Researcher: The target is the CdiI immunity protein domain-containing protein from Actinomycetes.

Target sequence: MDEAPSERLVDQRVRNRAIEVLEVLADGDAGLYAVGVNEYFNHFFDYVDDDLPHDWRGLSTYTQEEVTRIELVLDEMLAALKATANLTTEREVAASGWPKRIAPIAREALGVMTQRGRFDEEREEVEPSHR

Starting binder: RELPLPASENISAAQLRRRLSGAIQRKFMRKILEVVPDKVGSAEDVKLSPEDLAELAEVVAEVFREAGLEVSDEEAEEYARAYFAVLVERELRR

Predicted starting complex, target first:
């Protein structure tokens, strides 16, 4: 490890991880059961949260339309987090109805993101070259 | 292995775990993404600089403080290492 990746290269990797978390949310209850309650929430907030030390909206690899759609997912995930704060099991969270409610919103954001797709994680690119 | 977490009247151990994991990732997501693609063999192979560890420990201390809990400097470092390792393991399994 002789050279740290550039800020742009890290941004390319972050975009790809955001797509992965949107895929989980887009699967609704199935996504919840696949990763568990803690990961369902925490993994998303790892990349999309107003408390981040960097402005997630300003990621160099997002378009404004992508930001707008991800903001809608964030609003719903914050509401779900608050509403399910006392629930500890996948069954309880699924029964709350929140994963089913979030899924179509995440699917819309995912659709916008996959129009441009994913970046290479080892080489800087102007436009994504991966799906 | 994860360290056990306390609870209080106002927060469960599960809620605190959720906050800790999120806060560590929020501060160090970019560091995780810098180091893991270089083919480390396990989470224990990832070395945090003293400066990064101190920053992570302060993140842990802030989460505990906001929850109305106390944590020693040594405990905060232990939690920081443990939960950072969990996040690295997630990246290694991709």
């Amino acid at each position: 490890m002789d050279e740290a990746p550039s800020e742009r290269l890290v941004d390319q990797r972050v975009r790809n991880r955001a797509i992965e978390v949107l895929e989980v949310l887009a699967d609704g209850d199935a996504g919840l059961y696949a990763v568990g309650v803690n990961e369902y929430f925490n993994h998303f907030f790892d990349y999309v949260d107003d408390d981040l030390p960097h402005d997630w909206r300003g990621l160099s690899t997002y378009t404004q339309e992508e930001v707008t759609r991800i903001e809608l997912v964030l609003d719903e995930m914050l509401a779900a987090l608050k509403a399910t704060a006392n629930l500890t099991t996948e069954r309880e969270v699924a029964a709350s109805g929140w994963p089913k409610r979030i899924a179509p919103i995440a699917r819309e954001a995912l659709g916008v993101m996959t129009q441009r797709g994913r970046f290479d994680e080892e080489r800087e690119e102007v436009e994504p070259s991966h799906r | 292995r994860e360290l056990p977490l306390p609870a209080s009247e106002n927060i469960s151990a599960a809620q605190l775990r959720r906050r800790l994991s999120g806060a560590i990732q929020r501060k160090f997501m970019r560091k995780i993404l810098e180091v893991v693609p270089d083919k480390v063999g396990s989470a224990e192979d990832v070395k945090l600089s003293p400066e990064d560890l101190a920053e992570l420990a302060e993140v842990v201390a802030e989460v505990f403080r906001e929850a109305g809990l106390e944590v020693s400097d040594e405990e905060a470092e232990e939690y920081a290492r443990a939960y950072f390792a969990v996040l690295v393991e997630r990246e290694l399994r991709r």

Modeller: All structures and binding outcomes here are predicted, not measured.

Researcher: What does D38Y+R94K do to the binder?

Modeller: Asp38 sits in helix 1 and Arg94 at the tail, with partners unknown because the start has no reliable placement on the target. The mutant ranks worse and is no more clearly placed.

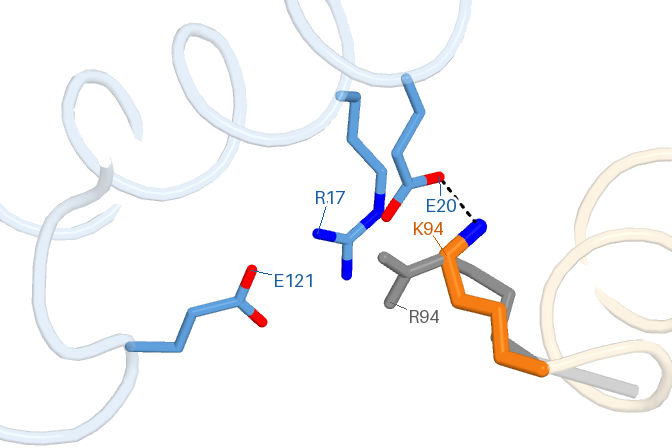
R94K near target Arg17, Glu20 and Glu121, with old side chains gray, new ones orange and target residues blue. Dashes in these pictures mark polar contacts in a single prediction; the text goes by what most predictions agree on, which may be fewer bonds.

Researcher: And R30W+E34M+P37K, all in helix 1?

Modeller: Predicted affinity falls. Two charges become hydrophobic and a proline becomes lysine, but no clear binding mode emerges to explain the drop.

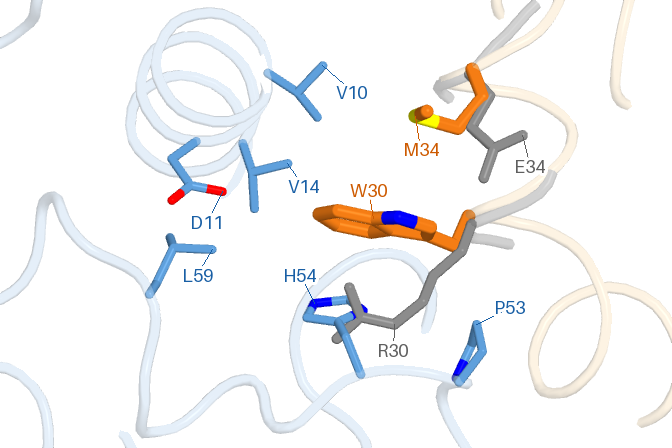
R30W+E34M, overlaid near target Val10, Asp11 and His54.

Researcher: What about R30E+L33K+L87D?

Modeller: This reverses one charge and adds others in helices 1 and 3. It is predicted to be harmful, with docking still uncertain. Losing two leucines might weaken hydrophobic packing.

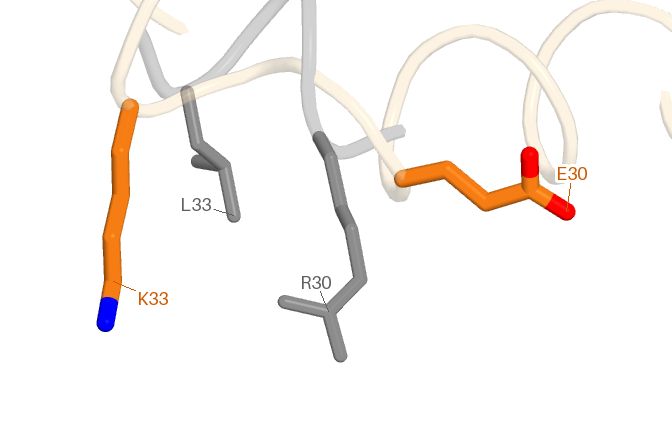
R30E+L33K, overlaid, with no target residue close enough to show.

Researcher: L33V+R90W?

Modeller: Helix 1 gets a shorter, branched side chain, and helix 3 trades a charge for an aromatic ring. Predicted binding is weaker, with no dependable contacts to say why.

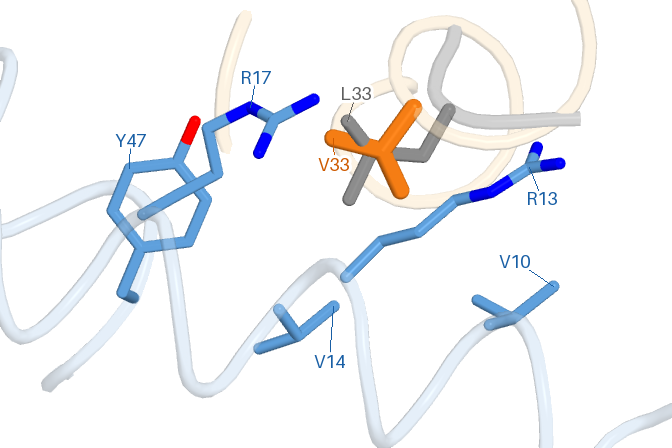
L33V beside target Arg13, Val14 and Arg17.

Researcher: How does R90E+E91L fare?

Modeller: Reversing one charge in helix 3 and removing its neighbour's ranks worse. The placement stays unresolved.

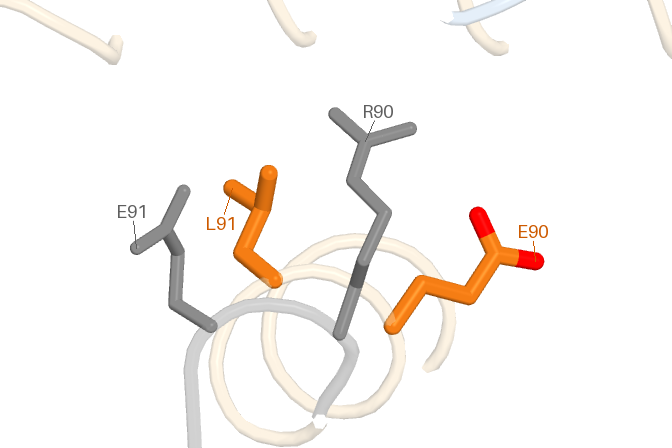
R90E+E91L, overlaid, with no target residue in range.

Researcher: R30K+R94K keeps both positive charges. What happens?

Modeller: Predicted affinity falls, again without a trustworthy complex. The starting design remains the running best.

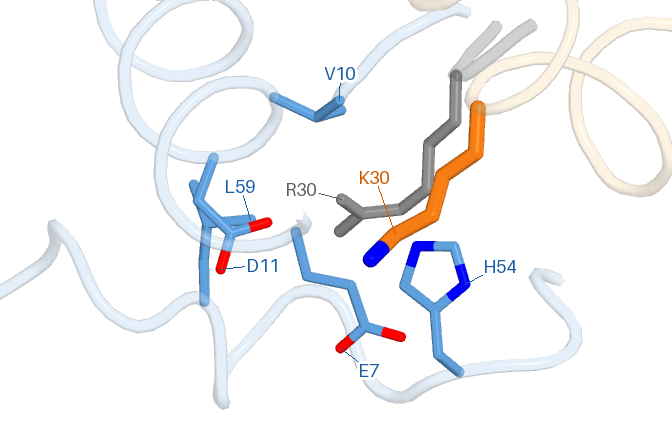
R30K near target Glu7, Asp11 and His54.

Researcher: What about S21E+R26K+E34A in helix 1, where the old partners are likewise unknown?

Modeller: Predicted binding is far stronger, and this becomes the running best. The binder now has a defined position. Its Lys26 forms salt bridges with target Asp49 and Asp51, and its Ala34 packs against target Pro5, while Glu21 finds no consistent partner. Removing a negative charge at 34 may suit this acidic target, but the three mutations share the credit.

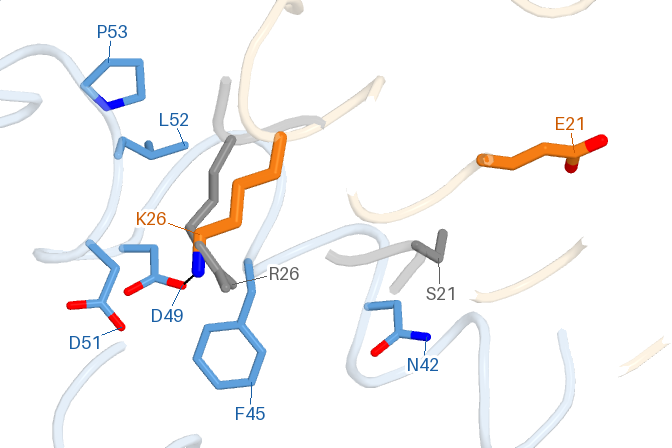
S21E+R26K, overlooking target Asn42, Asp49 and Asp51.

Researcher: From that design, R30K+P37S?

Modeller: Binder Arg30 makes salt bridges to target Glu7 and Asp11 and rests against Val10 and His54. Binder Pro37 only grazes target Glu122. The mutant ranks far worse and loses its clear placement. Lysine may be unable to span two carboxylates as arginine's broad guanidinium group can, though replacing the proline could also matter.

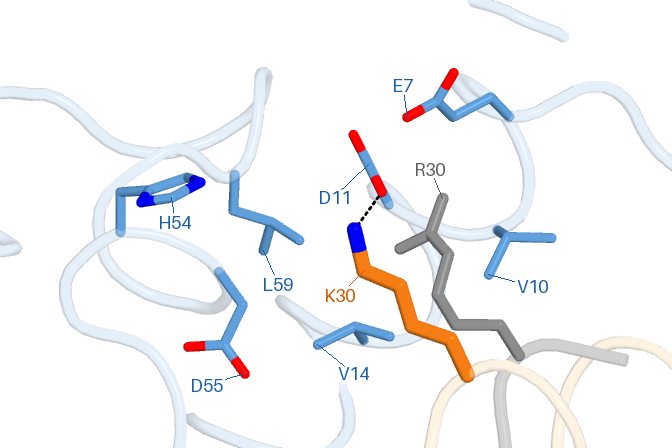
R30K among target Glu7, Val10, Asp11 and His54.

Researcher: And M29S+L33W?

Modeller: Binder Met29 lies against target Val14 and Tyr47. Binder Leu33 nestles among target Arg13, Val14 and Arg17, with a backbone hydrogen bond to Arg13. Predicted affinity falls sharply, and the docking becomes uncertain. Tryptophan may be too bulky there, while serine gives up hydrophobic contact.

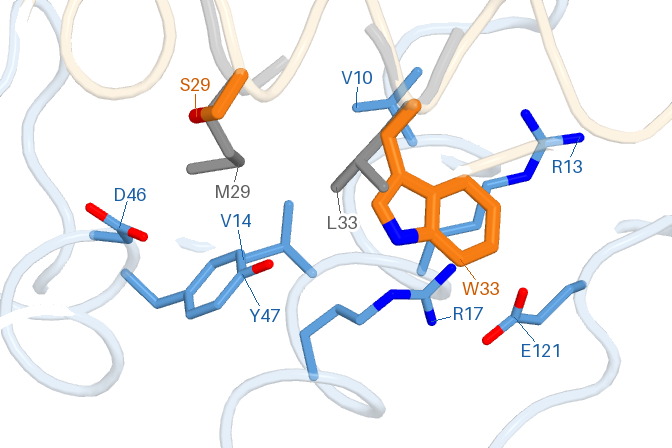
M29S+L33W, overlaid near target Arg13, Val14, Arg17 and Tyr47.

Researcher: Q25D+K39V+R94S?

Modeller: Binder Gln25 packs against target Asp46, and binder Lys39 hydrogen-bonds to the backbone of target Glu3. Binder Arg94 pairs with target Glu20, though it also lies against the like-charged Arg17. The combination is predicted to be harmful and leaves no reliable complex. Removing two positive charges and putting aspartate near target Asp46 probably suits this acidic surface poorly.

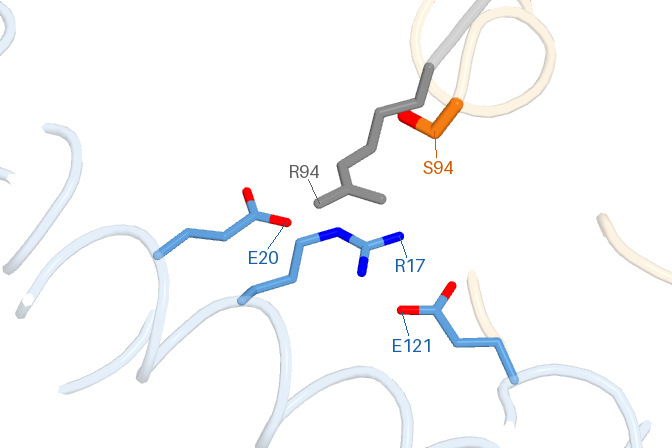
R94S, overlaid near target Arg17, Glu20 and Glu121.

Researcher: What does R18F+M29A do?

Modeller: Binder Arg18 just brushes target Asn38, and Met29 has its contacts with target Val14 and Tyr47. The mutant ranks far better and becomes the running best.

Binder Phe18 packs against target Asn38, Phe41, Asn42 and Leu81, with a backbone hydrogen bond to Asn42. Ala29 sits against target Asp46, which Gln25 no longer touches. Binder Glu21 gains a hydrogen bond to target Asn38, Lys26 a backbone hydrogen bond to target Asp46, and Ala14 a contact with target Thr88. The ring plausibly fills a partly hydrophobic patch while alanine lets the helix settle closer, but neither mutation is tested alone.

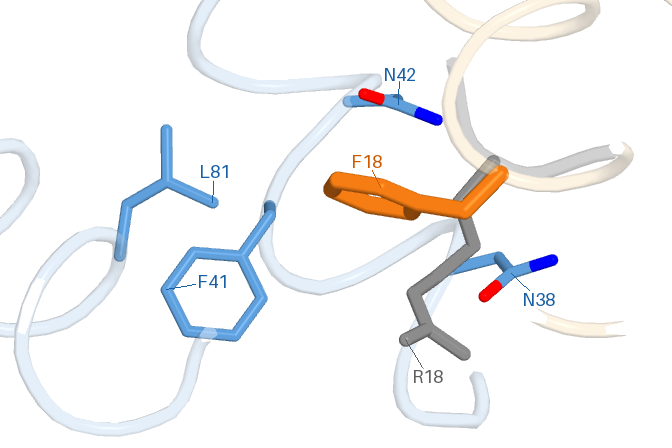
R18F, overlaid among target Asn38, Phe41, Asn42 and Leu81.

Researcher: Building on that, E21L+K27M+R30Q?

Modeller: Binder Glu21 has that hydrogen bond to target Asn38, Lys27 lightly touches target Pro53, and Arg30 bridges target Glu7 and Asp11. Predicted binding is much weaker, with no settled placement. Leucine's side chain cannot hydrogen-bond and glutamine cannot form salt bridges, so either loss could be responsible.

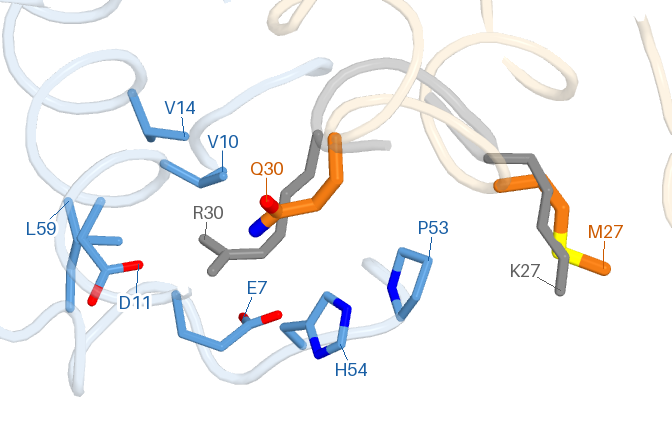
K27M+R30Q, overlaid near target Glu7, Asp11 and Pro53.

Researcher: A14I+A29S+K39M?

Modeller: Binder Ala14, Ala29 and Lys39 touch target Thr88, Asp46 and Met1, respectively. Predicted affinity falls steeply. Ser29 hydrogen-bonds to the backbone of target Asp46, and Gln25 touches that residue again, but Ile14 and Met39 have no steady partners. The hydrogen bonds that binder Phe18, Glu21 and Lys26 had gained all disappear. The helix seems to shift, so one new bond may cost several others.

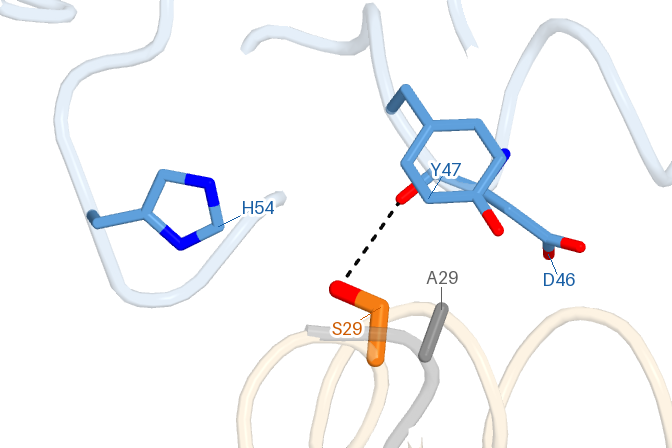
A29S beside target Asp46, Tyr47 and His54.

Researcher: What about L33F+V35A?

Modeller: Binder Leu33 still sits among target Arg13, Val14 and Arg17, whereas Val35 has no lasting target contact. The pair is predicted to be very harmful, and the binding mode becomes unclear. As with tryptophan, an aromatic ring may not fit at 33, although losing Val35 could disturb the binder's own packing.

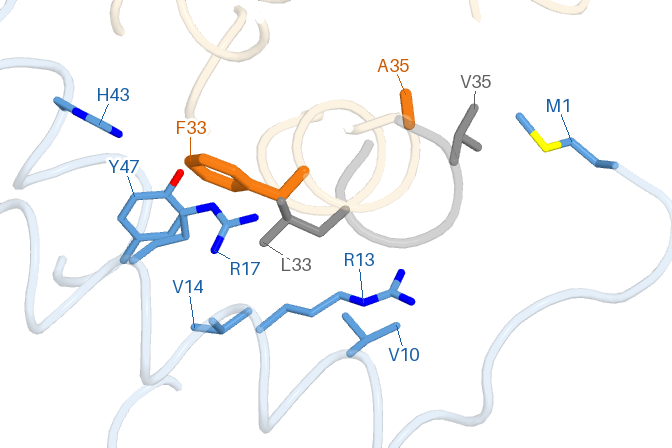
L33F+V35A, overlaid near target Arg13, Val14 and Arg17.

Researcher: And A14M+E91P+R94A?

Modeller: Binder Ala14 touches target Thr88, Glu91 forms a salt bridge with target Arg17, and Arg94 forms one with target Glu20. The mutant ranks far worse. Met14 keeps the Thr88 contact, but Pro91 and Ala94 engage nothing consistently. Binder Arg90 trades its hydrogen bond to target His43 for a salt bridge to Glu39, and Lys26 loses its backbone bond to target Asp46. The lost charge pairs and a proline disrupting helix 3 are likely causes.

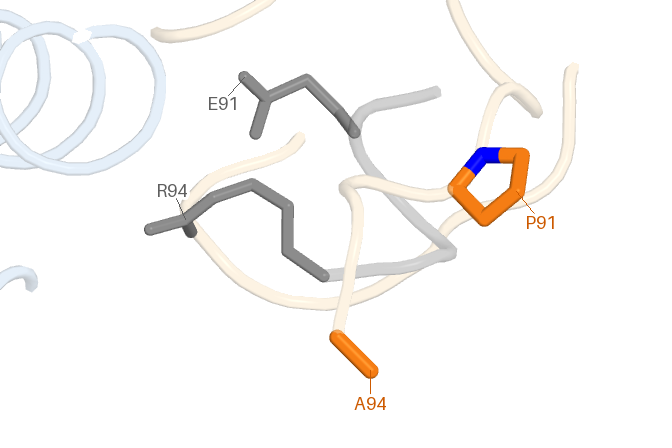
E91P+R94A, overlaid, with no target residue near enough to draw.

Researcher: What does I11V+G41E+K47E do?

Modeller: All three sit in binder loops without steady target contact. Predicted affinity rises, making this the running best. The new residues make no steady contact either, and binder Glu91 stops packing against target Arg17 while keeping the salt bridge. The contacts do not explain the gain.

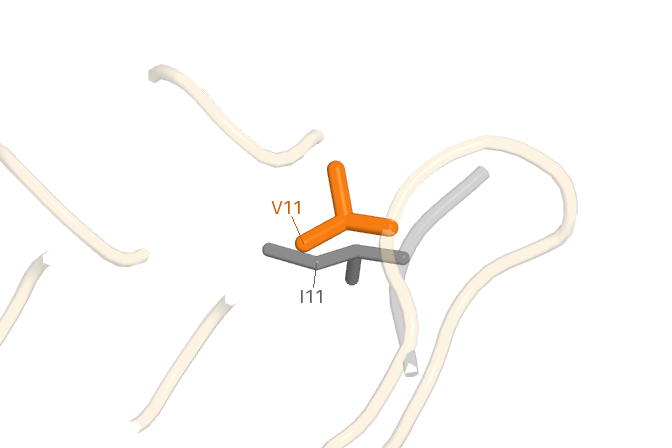
I11V, with no target residue close enough to show.

Researcher: Which design comes out best overall?

Modeller: That one, which carries S21E+R26K+E34A, R18F+M29A and I11V+G41E+K47E. It ranks far better than the start and has a confidently predicted interface.

Final binder: RELPLPASENVSAAQLRFRLEGAIQKKFARKILAVVPDKVESAEDVELSPEDLAELAEVVAEVFREAGLEVSDEEAEEYARAYFAVLVERELRR

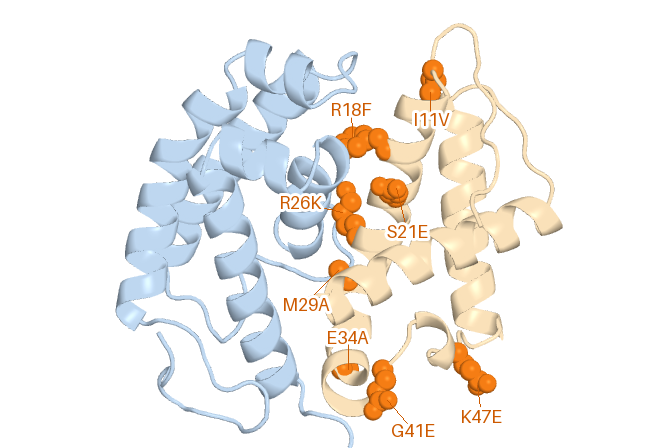
The whole final complex, target pale blue and binder pale orange, with side chains that differ from the start as orange spheres.

Researcher: So what does this target want from a binder?

Modeller: The predictions favor a long helix with positive charges facing the target's acidic patches: binder Lys26 at target Asp49 and Asp51, and Arg30 at target Glu7 and Asp11. For packing, they favor phenylalanine at 18 against target Phe41 and Leu81, leucine at 33 against target Val14 and its flanking arginines, and small alanines at 14, 29 and 34. Binder Glu21 adds a hydrogen bond to target Asn38, and Asp38 a salt bridge to target Arg13.

Helix 3 and the tail supply further charge pairs: binder Arg90 with target Asp46, Glu91 with target Arg17, Arg93 with target Glu39, and Arg94 with target Glu20 and Glu121.

Since every mutant combines mutations, these preferences are inferences. The predictions argue against replacing binder Arg30 even with lysine, putting aromatic rings at 33 or serine at 29, and stripping charges from the binder's C-terminal end or placing proline there.